A phenylalanine on a loop, just past the end of a strand, marked one side of the binding site on this target, a DUF7683 domain-containing protein from Streptomyces. The binder was a nanobody that approached mainly through its CDR3 loop.

Target sequence: MRFLISRYANGADTPDSVADVFALSVDDASELLGIPPARITDVYPLKGAQADAFRRLTGIGLDLDRYEYFLEAEAD

Starting nanobody: ELQLVESGGGLVQAGGSLTVSCAASGFTLSSLTMGWSRQAPGKERELVAAIYTDGSTNYADTVKGRFTISRDNAKNTLYLQMNSLKPEDTAMYYCAASILFQSELIVDWYNYWGQGTQVTVSG

Here is the predicted structure of the unmutated complex.
Amino acid sequence: MRFLISRYANGADTPDSVADVFALSVDDASELLGIPPARITDVYPLKGAQADAFRRLTGIGLDLDRYEYFLEAEAD
Amino acid sequence: ELQLVESGGGLVQAGGSLTVSCAASGFTLSSLTMGWSRQAPGKERELVAAIYTDGSTNYADTVKGRFTISRDNAKNTLYLQMNSLKPEDTAMYYCAASILFQSELIVDWYNYWGQGTQVTVSG
Repeated sequence: MRFLISRYANGADTPDSVADVFALSVDDASELLGIPPARITDVYPLKGAQADAFRRLTGIGLDLDRYEYFLEAEAD
Repeated sequence: ELQLVESGGGLVQAGGSLTVSCAASGFTLSSLTMGWSRQAPGKERELVAAIYTDGSTNYADTVKGRFTISRDNAKNTLYLQMNSLKPEDTAMYYCAASILFQSELIVDWYNYWGQGTQVTVSG
């Protein structure tokens, strides 16, 4: 399982960037999302507490004023 | 602890060449996406070159064909060779690293930064 993060400019219906978070483990994602690992199967918005946890785990700050962000689980 | 230290900046005449270097410590350069960004006075920071973990590279259109990013894994050092320099290339140049892999030049995805080295192109 690998994770993609996508960002959308406010009002956009297509992302302006999609990145592979190859260093993010399923356990990191479970902590970030508050979802048991076995239930991580879909696309999840990163807001508020999830954005803070993402920054803590990765060092990457999310600009929630300008963009919406989503984390997506993908099968390898 | 991860550290990035740039060097090699200076004053150069238009049409000239310069190489800037970035010494990395606390990690292996080839394990992360690496890039060079620049910021001119009154301008936003822009990513001009990236080298990804698989060794592939990407360049901003404004520098393509003139700039070359490379790395020396034995010295754990990143380079930017800048040729055919123009006054518009004047900026503080920063070494950067990202734990994300992506094919685009998106400066916001970079989470480690050096202090910068000034490149000034006169003429």

Every structure and outcome here came from computer prediction, and nothing was measured at the bench. Residues were numbered sequentially along each chain, not by an antibody scheme. Each candidate was made from the best design so far, the incumbent, and compared with it.

The first candidate carried tyrosine in place of Leu32 in CDR1 and arginine in place of Phe101 in CDR3. Leu32 had no consistent contact, while Phe101 lay against target Phe22 and shared a backbone hydrogen bond with target Asp20. Predicted affinity increased, and both substitutions were kept. Arginine preserved the same contacts and tyrosine added none, so the contacts did not explain the gain.

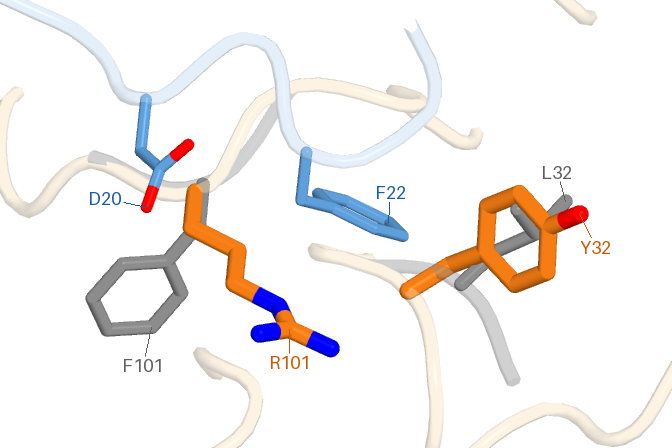
Arginine in place of Phe101 and tyrosine in place of Leu32, with old side chains gray, new ones orange, and target Asp20 and Phe22 blue. Only one of the repeated predictions is pictured each time, with dashes for its possible hydrogen bonds; some don't hold up in repeat predictions, and the text doesn't count them.

Next came phenylalanine in place of Ile99 and threonine in place of Glu104, both in CDR3. Ile99 had rested on target Ala23, Thr58 and Ile60, and Glu104 had hydrogen-bonded to target Ser17. This candidate was predicted to bind far more weakly. It could not be placed reliably on the target; crowding by the ring or threonine's shorter reach might have been responsible.

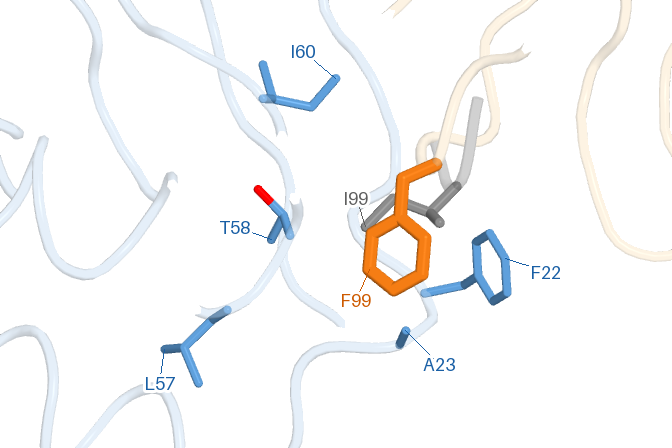
Phenylalanine in place of Ile99, near target Ala23, Thr58 and Ile60.

Isoleucine in place of Leu100 altered a CDR3 side chain nestled among target Ala19, Val21 and Ile60. The result was expected to be a weaker binder. Its binding geometry was uncertain, but since the two residues are isomers, this hydrophobic patch probably selected for shape.

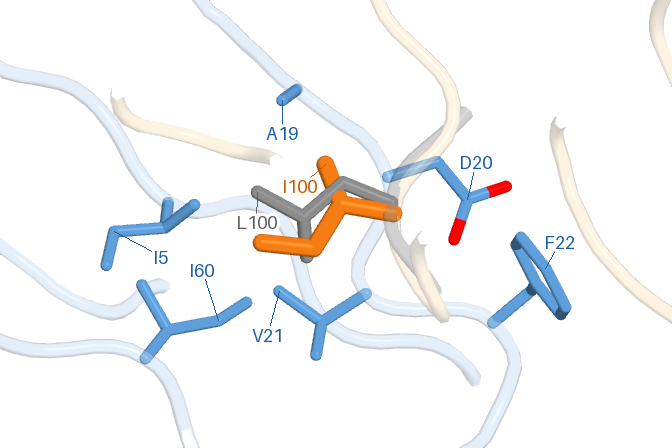
Isoleucine in place of Leu100, with target Ala19, Val21 and Ile60.

Another candidate combined asparagine in place of Glu104, the partner of target Ser17, with aspartate in place of Asn111. Late in CDR3, Asn111 had hydrogen-bonded to the backbone of target Thr58 and touched target Gly59 and Ile60. Predicted affinity decreased sharply, and no dependable complex emerged. Aspartate cannot donate a hydrogen bond to a backbone carbonyl, a plausible cause, though the two effects could not be separated.

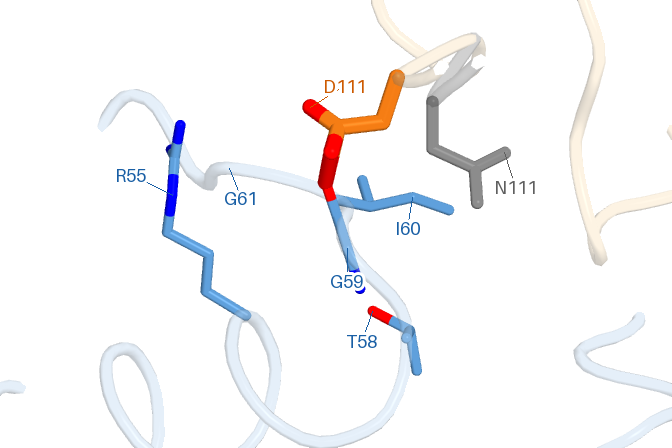
Aspartate in place of Asn111, beside target Thr58, Gly59 and Ile60.

Phenylalanine in place of Trp109 changed a CDR3 residue that had spanned target Ile5, Arg7, Ser17, Ile60 and Tyr69 and hydrogen-bonded to that serine. The nanobody was predicted to bind much more weakly, with no clear placement. The smaller ring presumably covered less surface, and it lacked the indole NH donor.

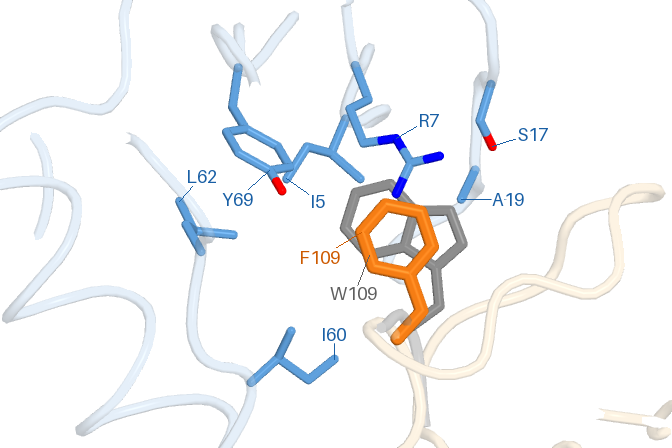
Phenylalanine in place of Trp109, among target Ile5, Arg7, Ser17, Ile60 and Tyr69.

Serine in place of Gln102 shortened a CDR3 side chain that had leaned on target Ala19. Predicted affinity increased greatly, and this candidate became the incumbent. Serine kept that contact and added hydrogen bonds to target Ser17 and the backbone of target Val18. Elsewhere, binder Thr53 in CDR2 met target Phe22, binder Ile99 formed a backbone hydrogen bond with the same residue, and binder Glu104 reached the backbone of target Val18. The small polar residue seemed to let the whole loop settle along the target's strand.

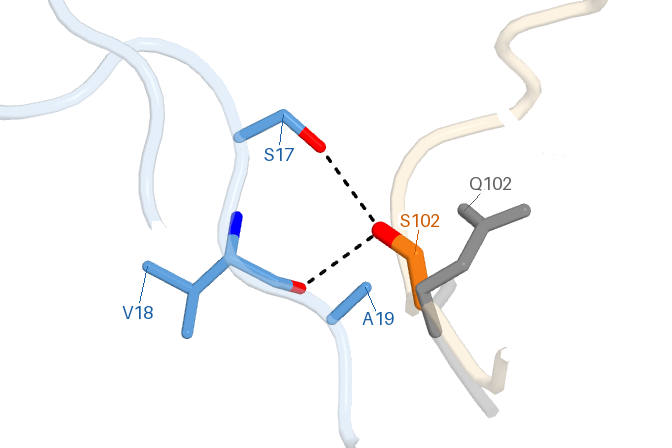
Serine in place of Gln102, alongside target Ser17, Val18 and Ala19.

Aspartate in place of Ser98 introduced a charge where CDR3 had only grazed target Phe22 and Ile60. This was expected to be a far weaker binder. No trustworthy arrangement was found, perhaps because a carboxylate is costly to shield from water beside nonpolar groups.

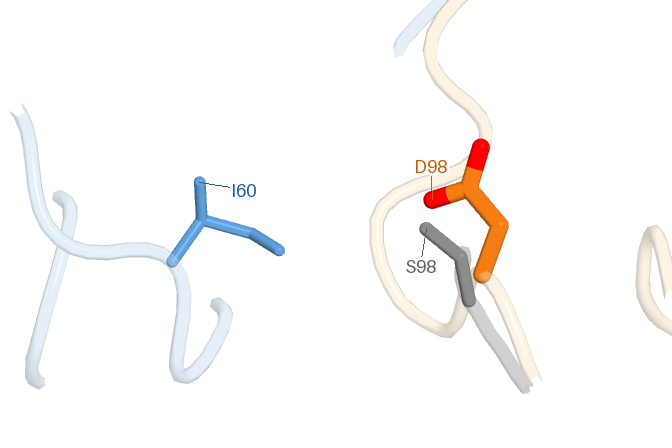
Aspartate in place of Ser98, overlaid on the incumbent's pose near target Ile60.

In CDR1, threonine in place of Ser31 added a methyl group to a residue in faint contact with target Phe22. Predicted affinity decreased. The faint contact persisted, but binder Glu104 lost its hydrogen bond to the backbone of target Val18, an indirect change with no obvious cause.

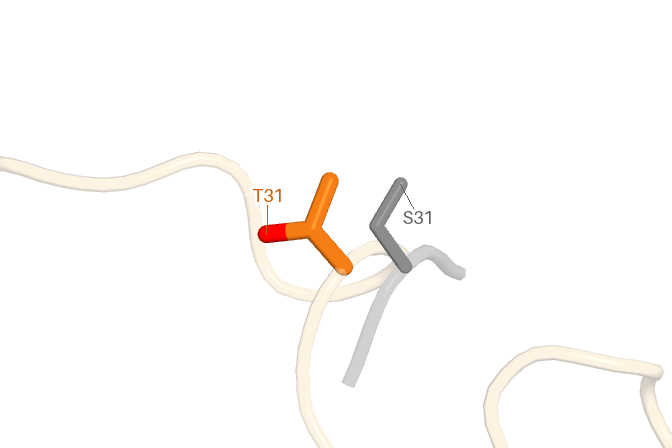
Threonine in place of Ser31, with no target residue near enough to draw.

Glycine in place of Ile99 removed a side chain that had lain on target Ala23 and Thr58 while its backbone bonded to target Phe22. The candidate was predicted to bind more tightly and took over as incumbent. Gly99 made backbone hydrogen bonds with both Phe22 and Ala23 of the target. Losing bulk probably let the main chains approach, consistent with the poor showing of the pair that included phenylalanine here.

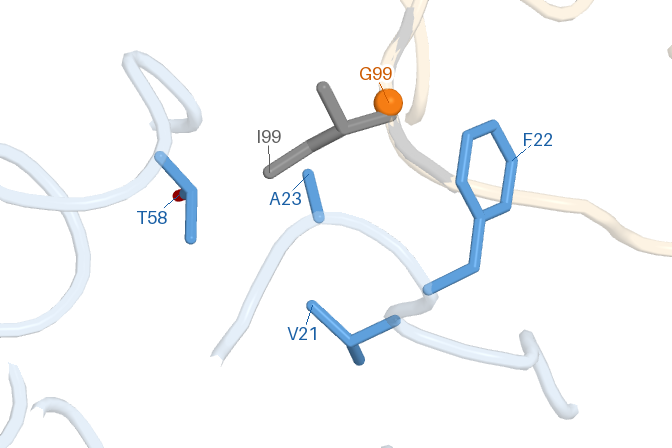
Glycine in place of Ile99, with target Phe22, Ala23 and Thr58.

Leucine in place of Trp109 followed, at a stage when the tryptophan's broad footprint also included target Ala19. Predicted affinity decreased steeply, and the complex was poorly defined. With neither leucine nor phenylalanine serving, hydrophobicity alone appeared insufficient.

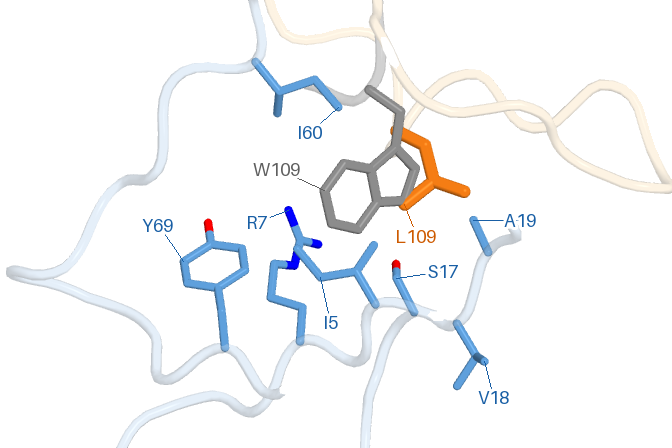
Leucine in place of Trp109, facing target Ile5, Arg7, Ser17, Ala19, Ile60 and Tyr69.

Glycine in place of Arg101 stripped the side chain from a residue that had touched target Phe22 and paired with the backbone of target Asp20. The candidate was expected to be a much weaker binder. That backbone bond survived, but target Phe22 lost its contacts with binder positions 101 and 53, and both backbone bonds of binder Gly99 disappeared. A large side chain here likely steadied the surrounding interface.

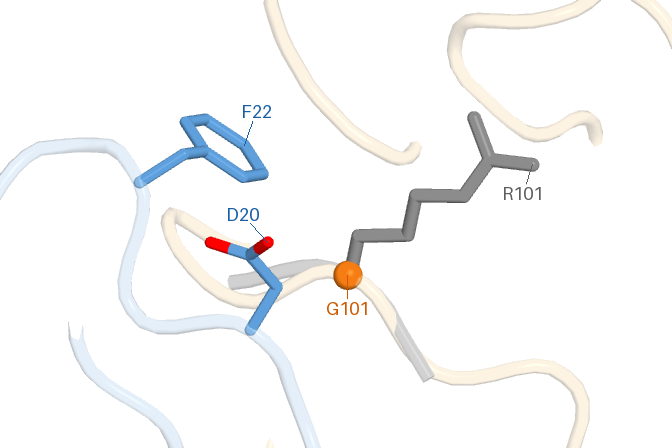
Glycine in place of Arg101, next to target Asp20 and Phe22.

Phenylalanine in place of Tyr32 was then paired with histidine in place of Leu100. Tyr32 had brushed target Phe22, and Leu100 had covered target Ala19, Val21 and Ile60. Together they were predicted to make the nanobody bind far more weakly. Binder Phe32 skimmed target Phe22 and Thr58, His100 missed target Val21, and binder Ser102 lost both hydrogen bonds. New bonds formed to the backbone of target Thr58 and Gly59, but binder Asp108 came near the like-charged target Asp63. A polar ring on the hydrophobic patch may have shifted the loop, although histidine was not tested alone.

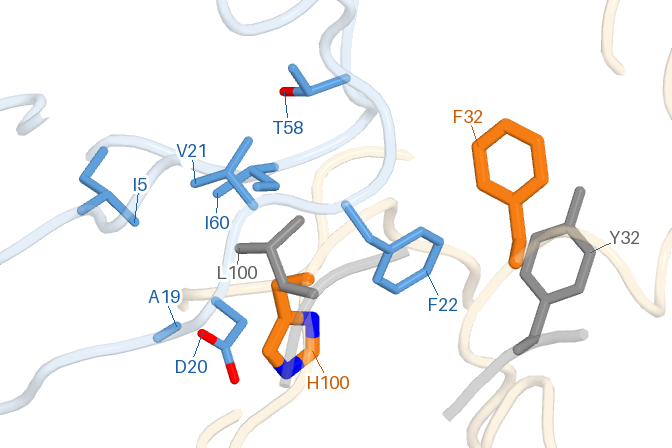
Histidine in place of Leu100 and phenylalanine in place of Tyr32, with target Ala19, Val21, Phe22 and Ile60.

Glycine in place of Glu104 took away a side chain that had hydrogen-bonded to target Ser17 and the backbone of target Val18. A large decrease in predicted affinity followed. Glycine made no lasting contact, suggesting that the glutamate had tethered this part of CDR3.

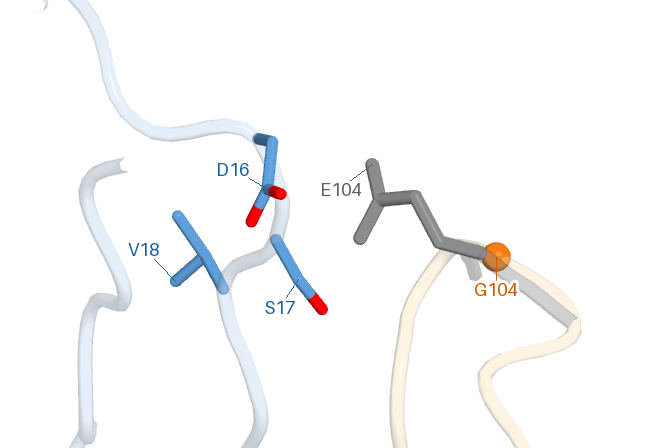
Glycine in place of Glu104, opposite target Asp16, Ser17 and Val18.

Leucine in place of Thr33 enlarged a CDR1 residue at the fringe of target Phe22. The design was predicted to bind much more weakly. Leucine found no stable partner, and although binder Ile106 now touched target Ser17, binder Thr53 left target Phe22 and binder Gly99 lost both backbone bonds. The added bulk probably disturbed the fit around the target's phenylalanine.

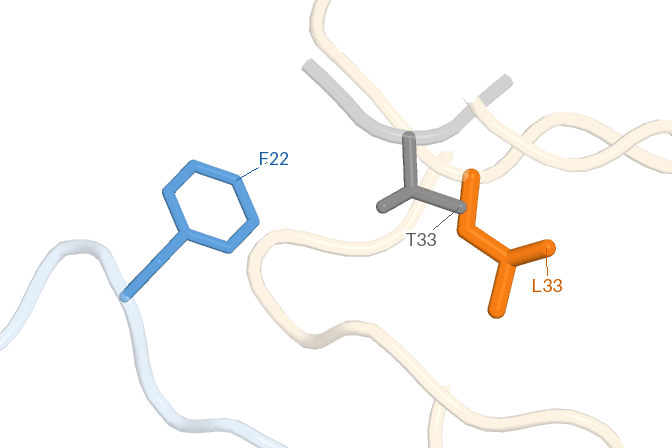
Leucine in place of Thr33, near target Phe22.

Methionine in place of Thr33 came with tyrosine in place of Glu104, altering both the neighbor of target Phe22 and the partner of target Ser17 and Val18. This candidate was expected to be a far weaker binder. Tyrosine lay across target Asp16, Ser17 and Val18 without hydrogen bonds, and methionine held no contact. Binder Thr53 and Gly99 suffered the same losses as with Leu33, hinting again at crowding, though either substitution could have contributed.

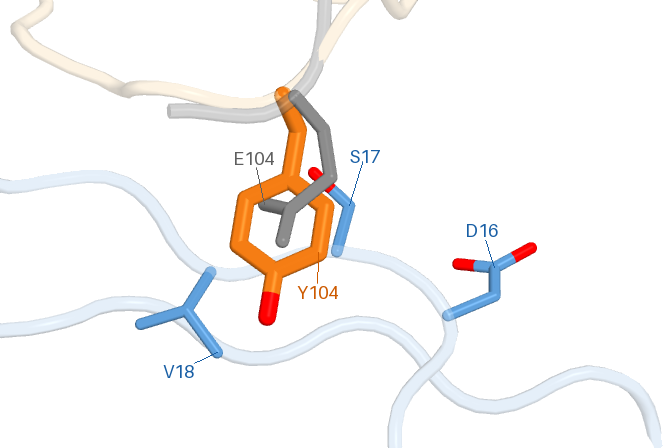
Tyrosine in place of Glu104, with target Asp16, Ser17 and Val18.

Leucine in place of Tyr32 restored the starting residue where tyrosine had lightly touched target Phe22. Predicted affinity was essentially unchanged, and the incumbent kept its tyrosine. Leucine made the same marginal contact, suggesting that the first candidate had owed its gain more to binder Arg101.

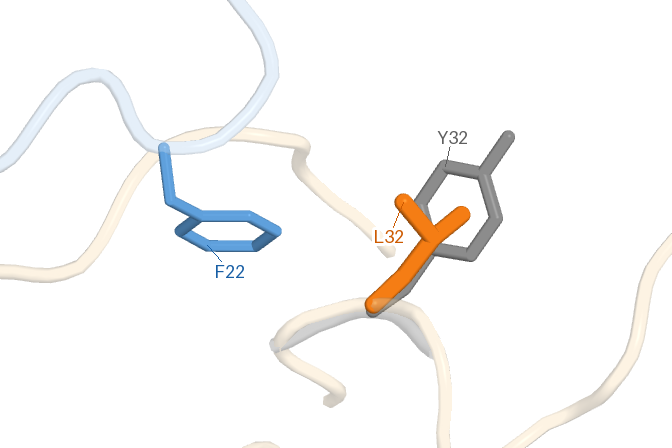
Leucine in place of Tyr32, beside target Phe22.

Lysine in place of Asn111 replaced the amide that had bonded to the backbone of target Thr58 and rested on target Gly59 and Ile60. The candidate was predicted to bind more weakly. Lysine retained only the contact with target Gly59, probably being too long for the close backbone bond.

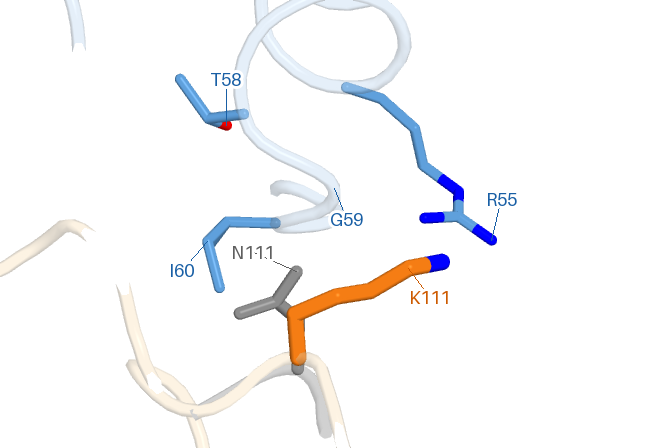
Lysine in place of Asn111, near target Arg55, Thr58, Gly59 and Ile60.

The best design overall therefore carried tyrosine in place of Leu32, glycine in place of Ile99, arginine in place of Phe101 and serine in place of Gln102. It was expected to be a much stronger binder than the start, and its interface was modelled with confidence.

Final nanobody: ELQLVESGGGLVQAGGSLTVSCAASGFTLSSYTMGWSRQAPGKERELVAAIYTDGSTNYADTVKGRFTISRDNAKNTLYLQMNSLKPEDTAMYYCAASGLRSSELIVDWYNYWGQGTQVTVSG

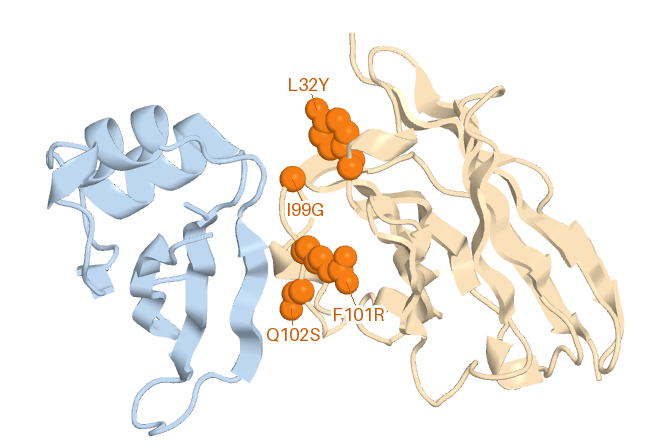
The final complex, with the target pale blue, the binder pale orange and side chains that differ from the start as orange spheres.

The predictions favored a CDR3 that followed the target's backbone from Ser17 to Ala23 while covering the hydrophobic surface around target Ile60. On the binder, that meant leucine at 100 and tryptophan at 109 as anchors, glycine at 99 for close backbone pairing, and a large side chain such as arginine at 101, which joined Thr53 against target Phe22. The preferred hydrogen-bonding residues were serine at 102, glutamate at 104 and asparagine at 111. Binder Asp108 added a salt bridge to target Arg7 but was never varied. The predictions disfavored reshaping either anchor, glycine at 101 or 104, extra bulk at 31 or 33, aspartate at 98, and lysine or possibly any charge at 111.